Residue replacements in a minibinder for a MoaD/ThiS family protein

The target was a MoaD/ThiS family protein from Nitrososphaerota.

Target sequence: MRVSLRFIPGSAAKLLGFSSLEVLDLPDRSSYGSLVKLLDERFKASSGSSGESILDHFMLLIGGEPILKKLDQEIDPREEVKVIMLALGG

Starting binder: DLKIVEKYVGKTVPASLPIIDKDGKVTSEATRIKILEAKIEDGKIYVLIEDEDGKKNKLEVLYVDKDRLIIRAKDDDGDTMYFVINLKKLQ

Co-folded model of the target and the binder:
């Protein structure tokens, strides 16, 4: 199956080695939780940071809903995942 | 879980403020908000938030766990706004 990721700003995709509109090929019937795990692993590998998660730096949205509410749901390949870089607070 | 939100009632916290306009264009800003109260209505968690200008808004908590709090901010102009709070850095 395929899932579309749109990075906002597009340059933030470079933190994961992705293009600004990246299409990933995942096993059929993959969950949003498995997607988050894959992205988190790539983020940690590229950042060298222990203890920080991709979700500390990005908000992931599907149809305006946080991906964190959908972790057990199967990915709908027709829904784009927005990956929004968060401004640093504090 | 409401208990997690209640820990921060009475506190002023830093938040990220992503704003998505009706065309899908996104900006993200840093701000500070004060959480004045939290309660459950109709199975949803709501918070009363005071912004930096002293304005108070009752807003829906979209997601909360030990690490983060996500609130949908009210928008009268067709833009979608969120407050995203990193709880790990507040402990």
């Amino acid at each position: 199956m395929r899932v579309s990721l749109r990075f906002i700003p597009g340059s933030a995709a470079k933190l994961l080695g992705f293009s600004s509109l990246e299409v990933l090929d995942l096993p059929d019937r993959s969950s949003y939780g498995s997607l988050v795990k894959l992205l988190d692993e790539r983020f940690k590998a590229s950042s060298g940071s222990s203890g920080e998660s991709i979700l500390d730096h990005f908000m992931l949205l599907i149809g305006g809903e946080p991906i964190l509410k959908k972790l057990d749901q199967e990915i709908d390949p027709r829904e784009e995942v927005k990956v929004i870089m968060l401004a640093l607070g504090g | 879980d409401l208990k997690i939100v209640e820990k921060y009632v009475g506190k002023t916290v830093p938040a990220s403020l992503p704003i998505i306009d009706k065309d899908g264009k996104v900006t993200s800003e840093a701000t500070r908000i004060k959480i004045l109260e939290a309660k459950i209505e109709d199975g949803k968690i709501y918070v009363l938030i005071e912004d930096e200008d002293g304005k108070k808004n009752k807003l829906e908590v979209l997601y909360v766990d030990k690490d983060r709090l996500i609130i949908r901010a009210k928008d009268d102009d067709g833009d979608t706004m969120y407050f995203v709070i990193n709880l790990k850095k507040l402990q």

All structures and changes in binding described here were computed, and none was measured.

Step 1. The replacements I70K and N86T together made the modelled interaction much weaker. Ile70, on the binder's fifth strand, had packed against target Pro66, while Asn86 on the sixth had only grazed target Asp56. The variant could not be placed reliably on the target. Putting a charge at a nonpolar contact may have been costly, but neither replacement was tested alone.

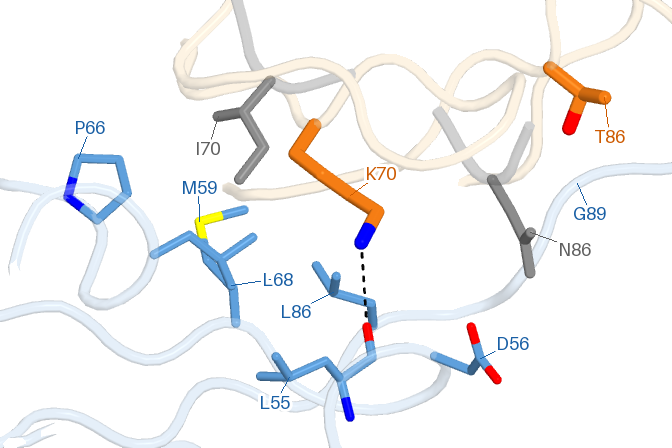
I70K and N86T near target Asp56, Met59 and Pro66, with old side chains gray, new ones orange and target residues blue. In every panel, a dashed line is a polar contact in that particular model; some don't hold up in repeat predictions, and the text doesn't count them.

Step 2. With P18Y and K88H, the design ranked lower than the starting binder, still the running best. On the first strand, Tyr18 kept the proline's contacts with target Met59 and Leu86, reached Ile84 and hydrogen-bonded to the Leu86 backbone. In the binder's terminal loop, Lys88 had formed a salt bridge with target Asp56 and a hydrogen bond to the Gly51 backbone; His88 retained only a hydrogen bond to Asp56. Losing the charge pair may have outweighed the tyrosine's gains, though other contacts also shifted.

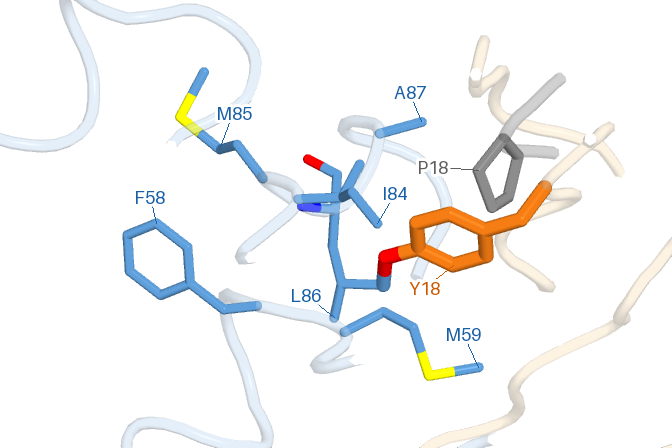
P18Y beside target Met59, Ile84 and Leu86.

Step 3. Predicted affinity fell sharply with S16H and K88L. His16, on the first strand, preserved the serine's hydrogen bond to the target Ala87 backbone and extended its packing from Leu86 to Ala87 and Leu88. Binder Leu88, however, made no lasting contact, and binder Pro14 left target Gly89. The missing lysine was again a plausible cause, since leucine cannot pair with target Asp56, but the histidine could have contributed.

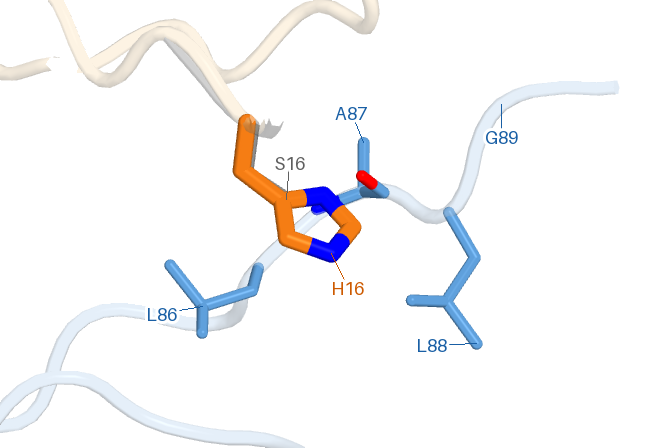
S16H beside target Leu86, Ala87, Leu88 and Gly89.

Step 4. E29A left the design ranked about level with the running best. Both glutamate and alanine at this second-strand position only brushed target Ala87, suggesting that the acidic side chain contributed little. The replacement was not kept.

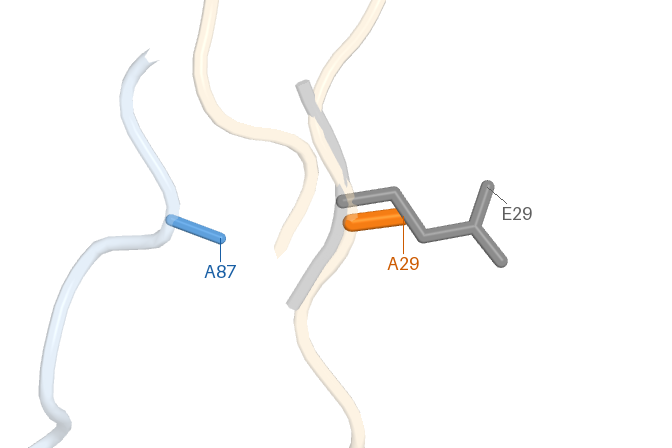
E29A near target Ala87.

Step 5. After S28K, predicted affinity was essentially unchanged. Ser28, on the second strand, had hydrogen-bonded to the target Ala87 backbone, whereas the longer lysine lay against target Pro9 and Met85. Binder Ser16 also moved its hydrogen bond from the backbone of target Ala87 to that of Leu88. These arrangements appeared roughly equivalent, and the serine stayed.

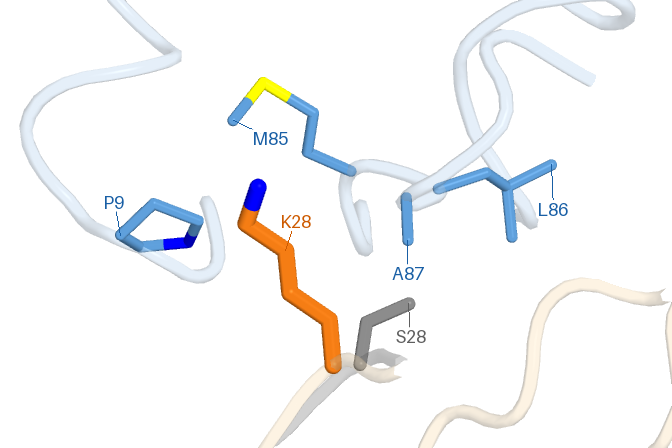
S28K among target Pro9, Met85 and Ala87.

Step 6. Combining I20V with Y63R gave a design that ranked far lower. Ile20, on the first strand, had only skimmed target Leu61 and Ile84, while Tyr63 on the fourth had rested against the target's helical Leu68 and Lys69. No dependable bound arrangement emerged. Arginine would have exchanged a flat ring for a positive charge beside target Lys69, a likely penalty, although it was not separated from the effect of Val20.

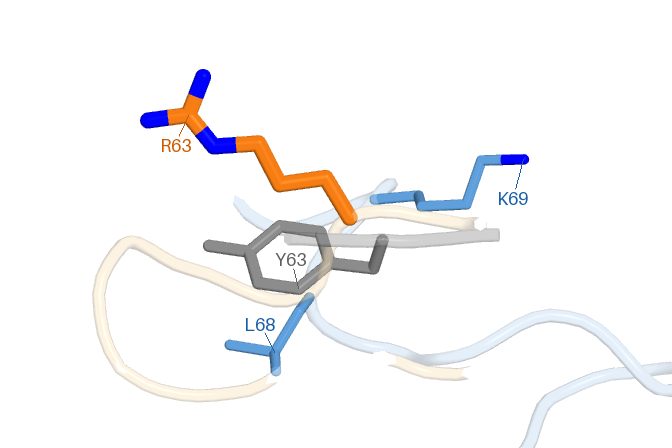
Y63R beside target Leu68 and Lys69, with the variant laid onto the earlier design's pose.

Step 7. The modelled interaction became much weaker with Y63P and K88E. The variant's position on the target was too uncertain to assign contacts. Proline removed the ring that had covered target Leu68 and Lys69, and may have disturbed the binder's strand by removing a backbone hydrogen-bond donor. Glutamate put a negative charge where the lysine had paired with target Asp56. Either could have been damaging.

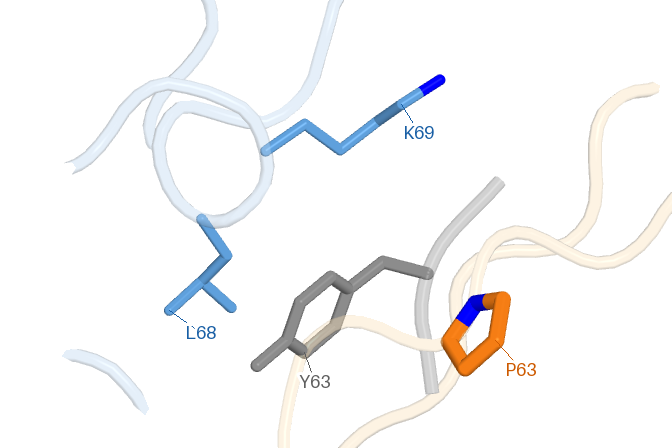
Y63P beside target Leu68 and Lys69, with the variant laid onto the earlier design's pose.

Step 8. K89A made no appreciable difference to predicted affinity. Unlike its neighbor Lys88, binder Lys89 had no persistent target contact, and neither did the alanine. This loop position seemed to matter little, and the starting binder remained the running best.

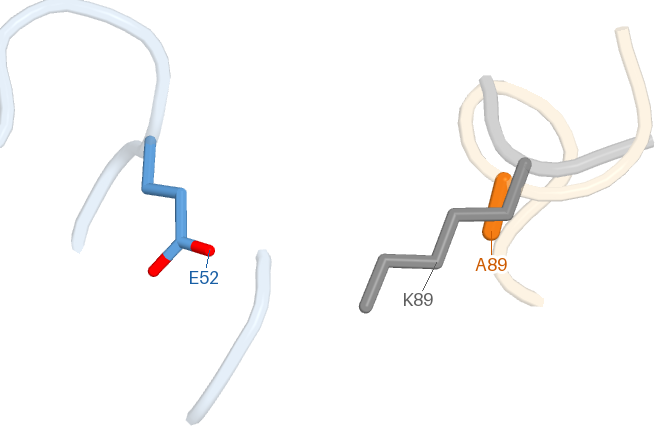
K89A near target Glu52.

Step 9. P18T made the modelled interaction stronger. Pro18 had packed against target Met59 and Leu86; Thr18 kept Met59 and exchanged Leu86 for Ile84. Binder Ser16 gained packing with target Ala87 and binder Val84 with target Met59, while binder Ser28 lost its hydrogen bond to Ala87. Threonine's compact, branched side chain suits a strand and may have fitted this nonpolar patch better. Reaching Ile84 was no guarantee of improvement, as Tyr18 had done so in step 2 alongside K88H. This design became the running best.

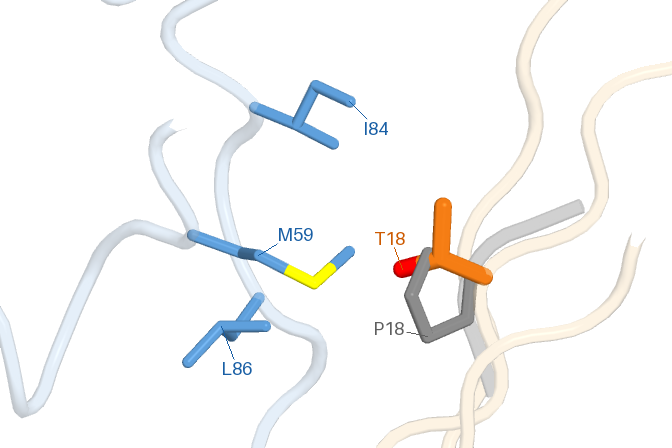
P18T against target Met59, Ile84 and Leu86.

Step 10. With R72K, predicted affinity fell relative to the new running best. Arg72, on the fifth strand, had formed a salt bridge with target Glu65, but the lysine held no stable contact, and binder Thr18 lost target Ile84. Positive charge alone was apparently insufficient: arginine's longer reach and broad guanidinium group probably suited this loop glutamate better.

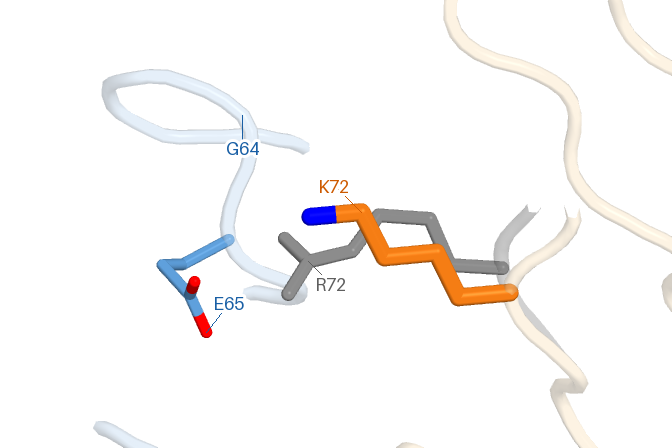
R72K near target Gly64 and Glu65.

Step 11. K89A, now made alongside Thr18, again ranked about the same as the running best. The lysine had lightly touched target Glu52 and Gly90, and the alanine lost those contacts at no evident cost. The replacement was not carried forward.

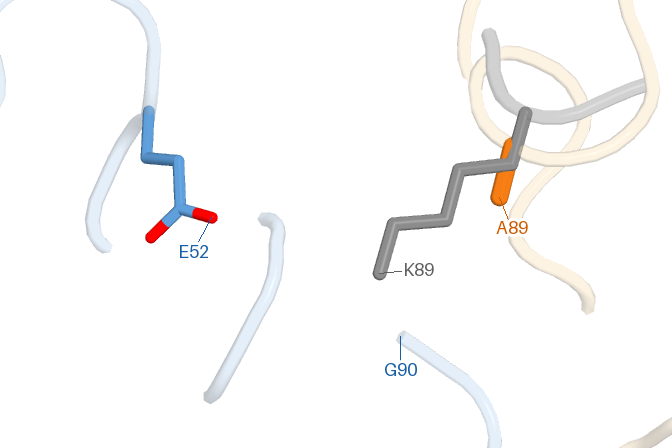
K89A near target Glu52 and Gly90.

Step 12. The modelled interaction held steady after Y63F. Phenylalanine packed against target Leu68 and Lys69 just as tyrosine had. The hydroxyl therefore seemed dispensable, with the ring supplying the useful surface against the leucine and the lysine's hydrocarbon stem. Tyr63 was retained.

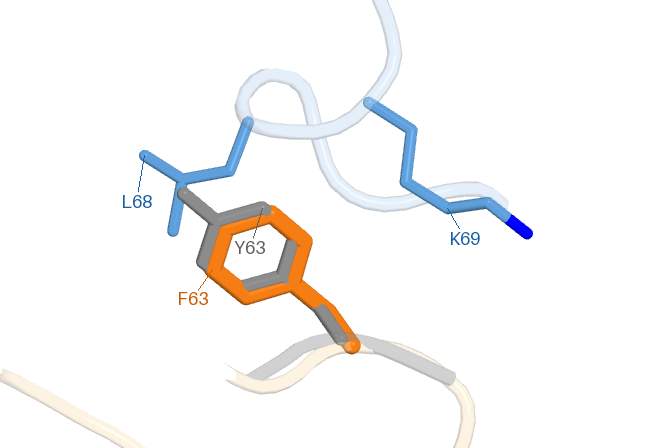
Y63F against target Leu68 and Lys69.

Step 13. V26R ranked lower than the running best. Val26, on the second strand, had packed against the target's strand residues Ile8 and Ile84. Arginine kept Ile8 and hydrogen-bonded to the target Met85 backbone, but lost Ile84. Binder Thr18 also lost Ile84, and binder Ser28 gave up its own hydrogen bond to Met85. A long, charged side chain probably fitted poorly against the isoleucines and unsettled its neighbors.

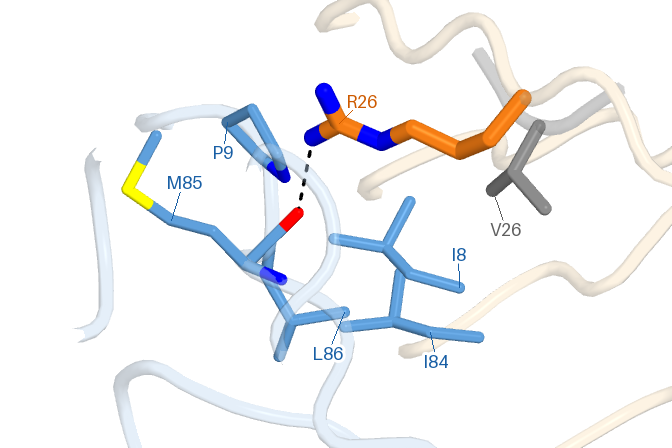
V26R among target Ile8, Ile84 and Met85.

Step 14. Together, A30I and K89L left predicted affinity about where it was. Ala30, on the second strand, had touched target Leu88, and isoleucine spread across Ala87, Leu88 and Gly89. Binder Leu89 made no lasting contact, and Thr18 lost target Ile84. Extra packing on the target's tail brought no net benefit in this pair, and neither replacement was kept.

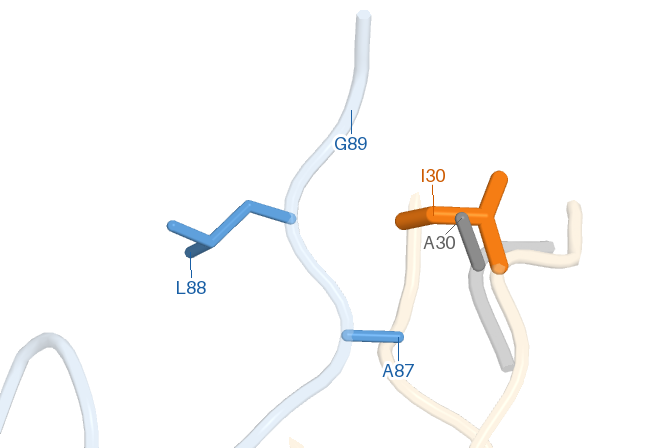
A30I along target Ala87, Leu88 and Gly89.

Step 15. The design carrying V26T and K89A ranked on a par with the running best. Threonine, close to valine in size and branching, preserved the packing against target Ile8 and Ile84, while Ala89 again stayed clear of the target. Set beside step 13, this suggested that compact shape mattered more at binder position 26 than a wholly nonpolar side chain. The running best was unchanged.

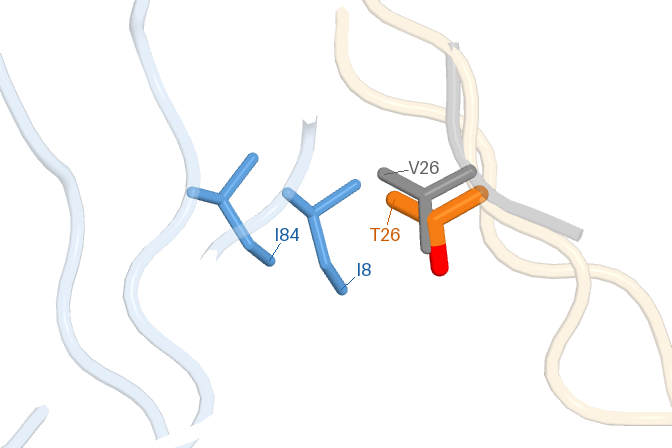
V26T against target Ile8 and Ile84.

Step 16. Predicted affinity rose with D1S and A73G. Neither the binder's first residue nor position 73, on the fifth strand, had a stable target contact before or after. Elsewhere, binder Arg72 gained a hydrogen bond to the target Gly64 backbone, Ala30 gained packing with target Ala87, and Ser28 lost its hydrogen bond to target Met85. Glycine may have let the adjacent arginine settle differently, but the contacts did not establish a cause or show which replacement helped. Both were carried into the new running best.

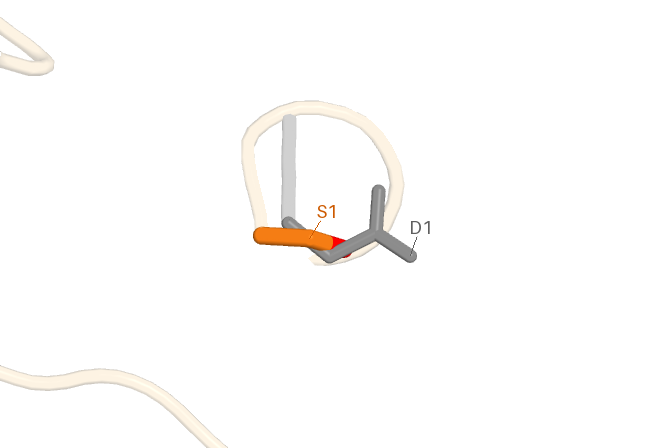
D1S, with no target residue close enough to be drawn.

Step 17. Y63A with I70M made the modelled interaction weaker. Ala63 still touched target Leu68 but no longer reached Lys69. Met70 kept the isoleucine's contact with target Pro66 and added Met59, while binder Val84 lost Met59. Removing the ring was a plausible cause, given that phenylalanine had been tolerated, though the methionine's share remained unknown.

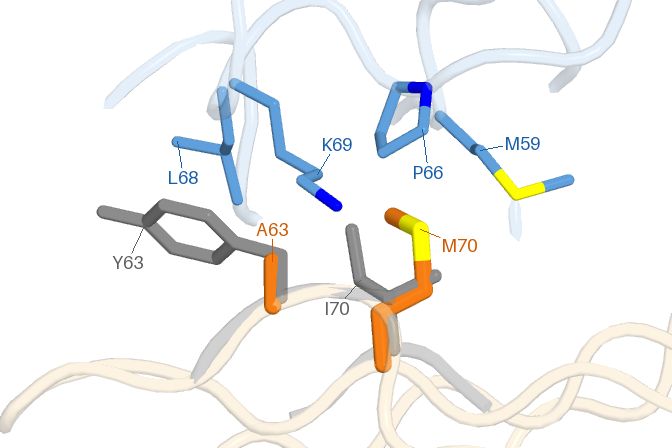
I70M and Y63A among target Met59, Pro66, Leu68 and Lys69.

Step 18. With S16V and R72H, the design ranked far below the running best. Val16 still packed against target Leu86 and Ala87 but lacked the serine's hydrogen bond to the Ala87 backbone. The shorter, largely neutral His72 lost both the salt bridge with target Glu65 and the hydrogen bond to Gly64. Binder Ser28 regained its hydrogen bond to Ala87, evidently without compensating. The result agreed with step 10 on arginine's value, although both replacements may have hurt.

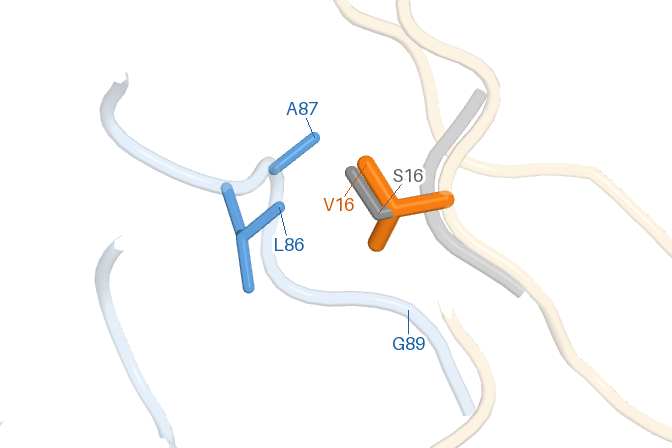
S16V beside target Leu86, Ala87 and Gly89.

The best design overall came from step 16 and carried D1S, P18T and A73G. It ranked far higher than the starting binder, and its interface was predicted with confidence.

Final binder: SLKIVEKYVGKTVPASLTIIDKDGKVTSEATRIKILEAKIEDGKIYVLIEDEDGKKNKLEVLYVDKDRLIIRGKDDDGDTMYFVINLKKLQ

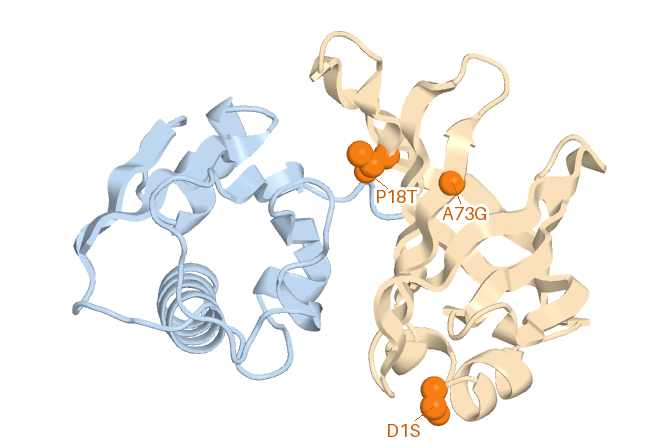
The whole final complex, with the target pale blue, the binder pale orange and side chains that differ from the start as orange spheres.

The predictions favored compact side chains against the target's nonpolar strand surface: threonine at binder position 18 against Met59 and Ile84, and valine or threonine at 26 against Ile8 and Ile84. They also favored an aromatic ring at 63, tyrosine or phenylalanine, against target Leu68 and Lys69. Binder Leu62 and Ile70 covered target Pro66, Tyr82 lay on Met59 and Leu61, and Val84 on Met59 and Leu86, although none of these binder residues was varied alone.

Among polar contacts, the predictions most clearly favored arginine at binder position 72, facing target Glu65 and the Gly64 backbone. Binder Arg68 and Lys88 paired with target Asp56, and Ser16 hydrogen-bonded to the Ala87 backbone. Every variant that replaced Lys88 or Ser16 ranked lower, but each carried a second replacement, and Arg68 was never changed. Ser1 and Gly73 were favored as a pair, whereas binder positions 28, 29, 30 and 89 tolerated the replacements tried without gain.

The clearest choices to avoid, as predicted, were arginine at binder position 26 and lysine at 72. Paired replacements also argued, less directly, against losing the ring at 63, adding a charge at 70, or removing the positive charge at 88.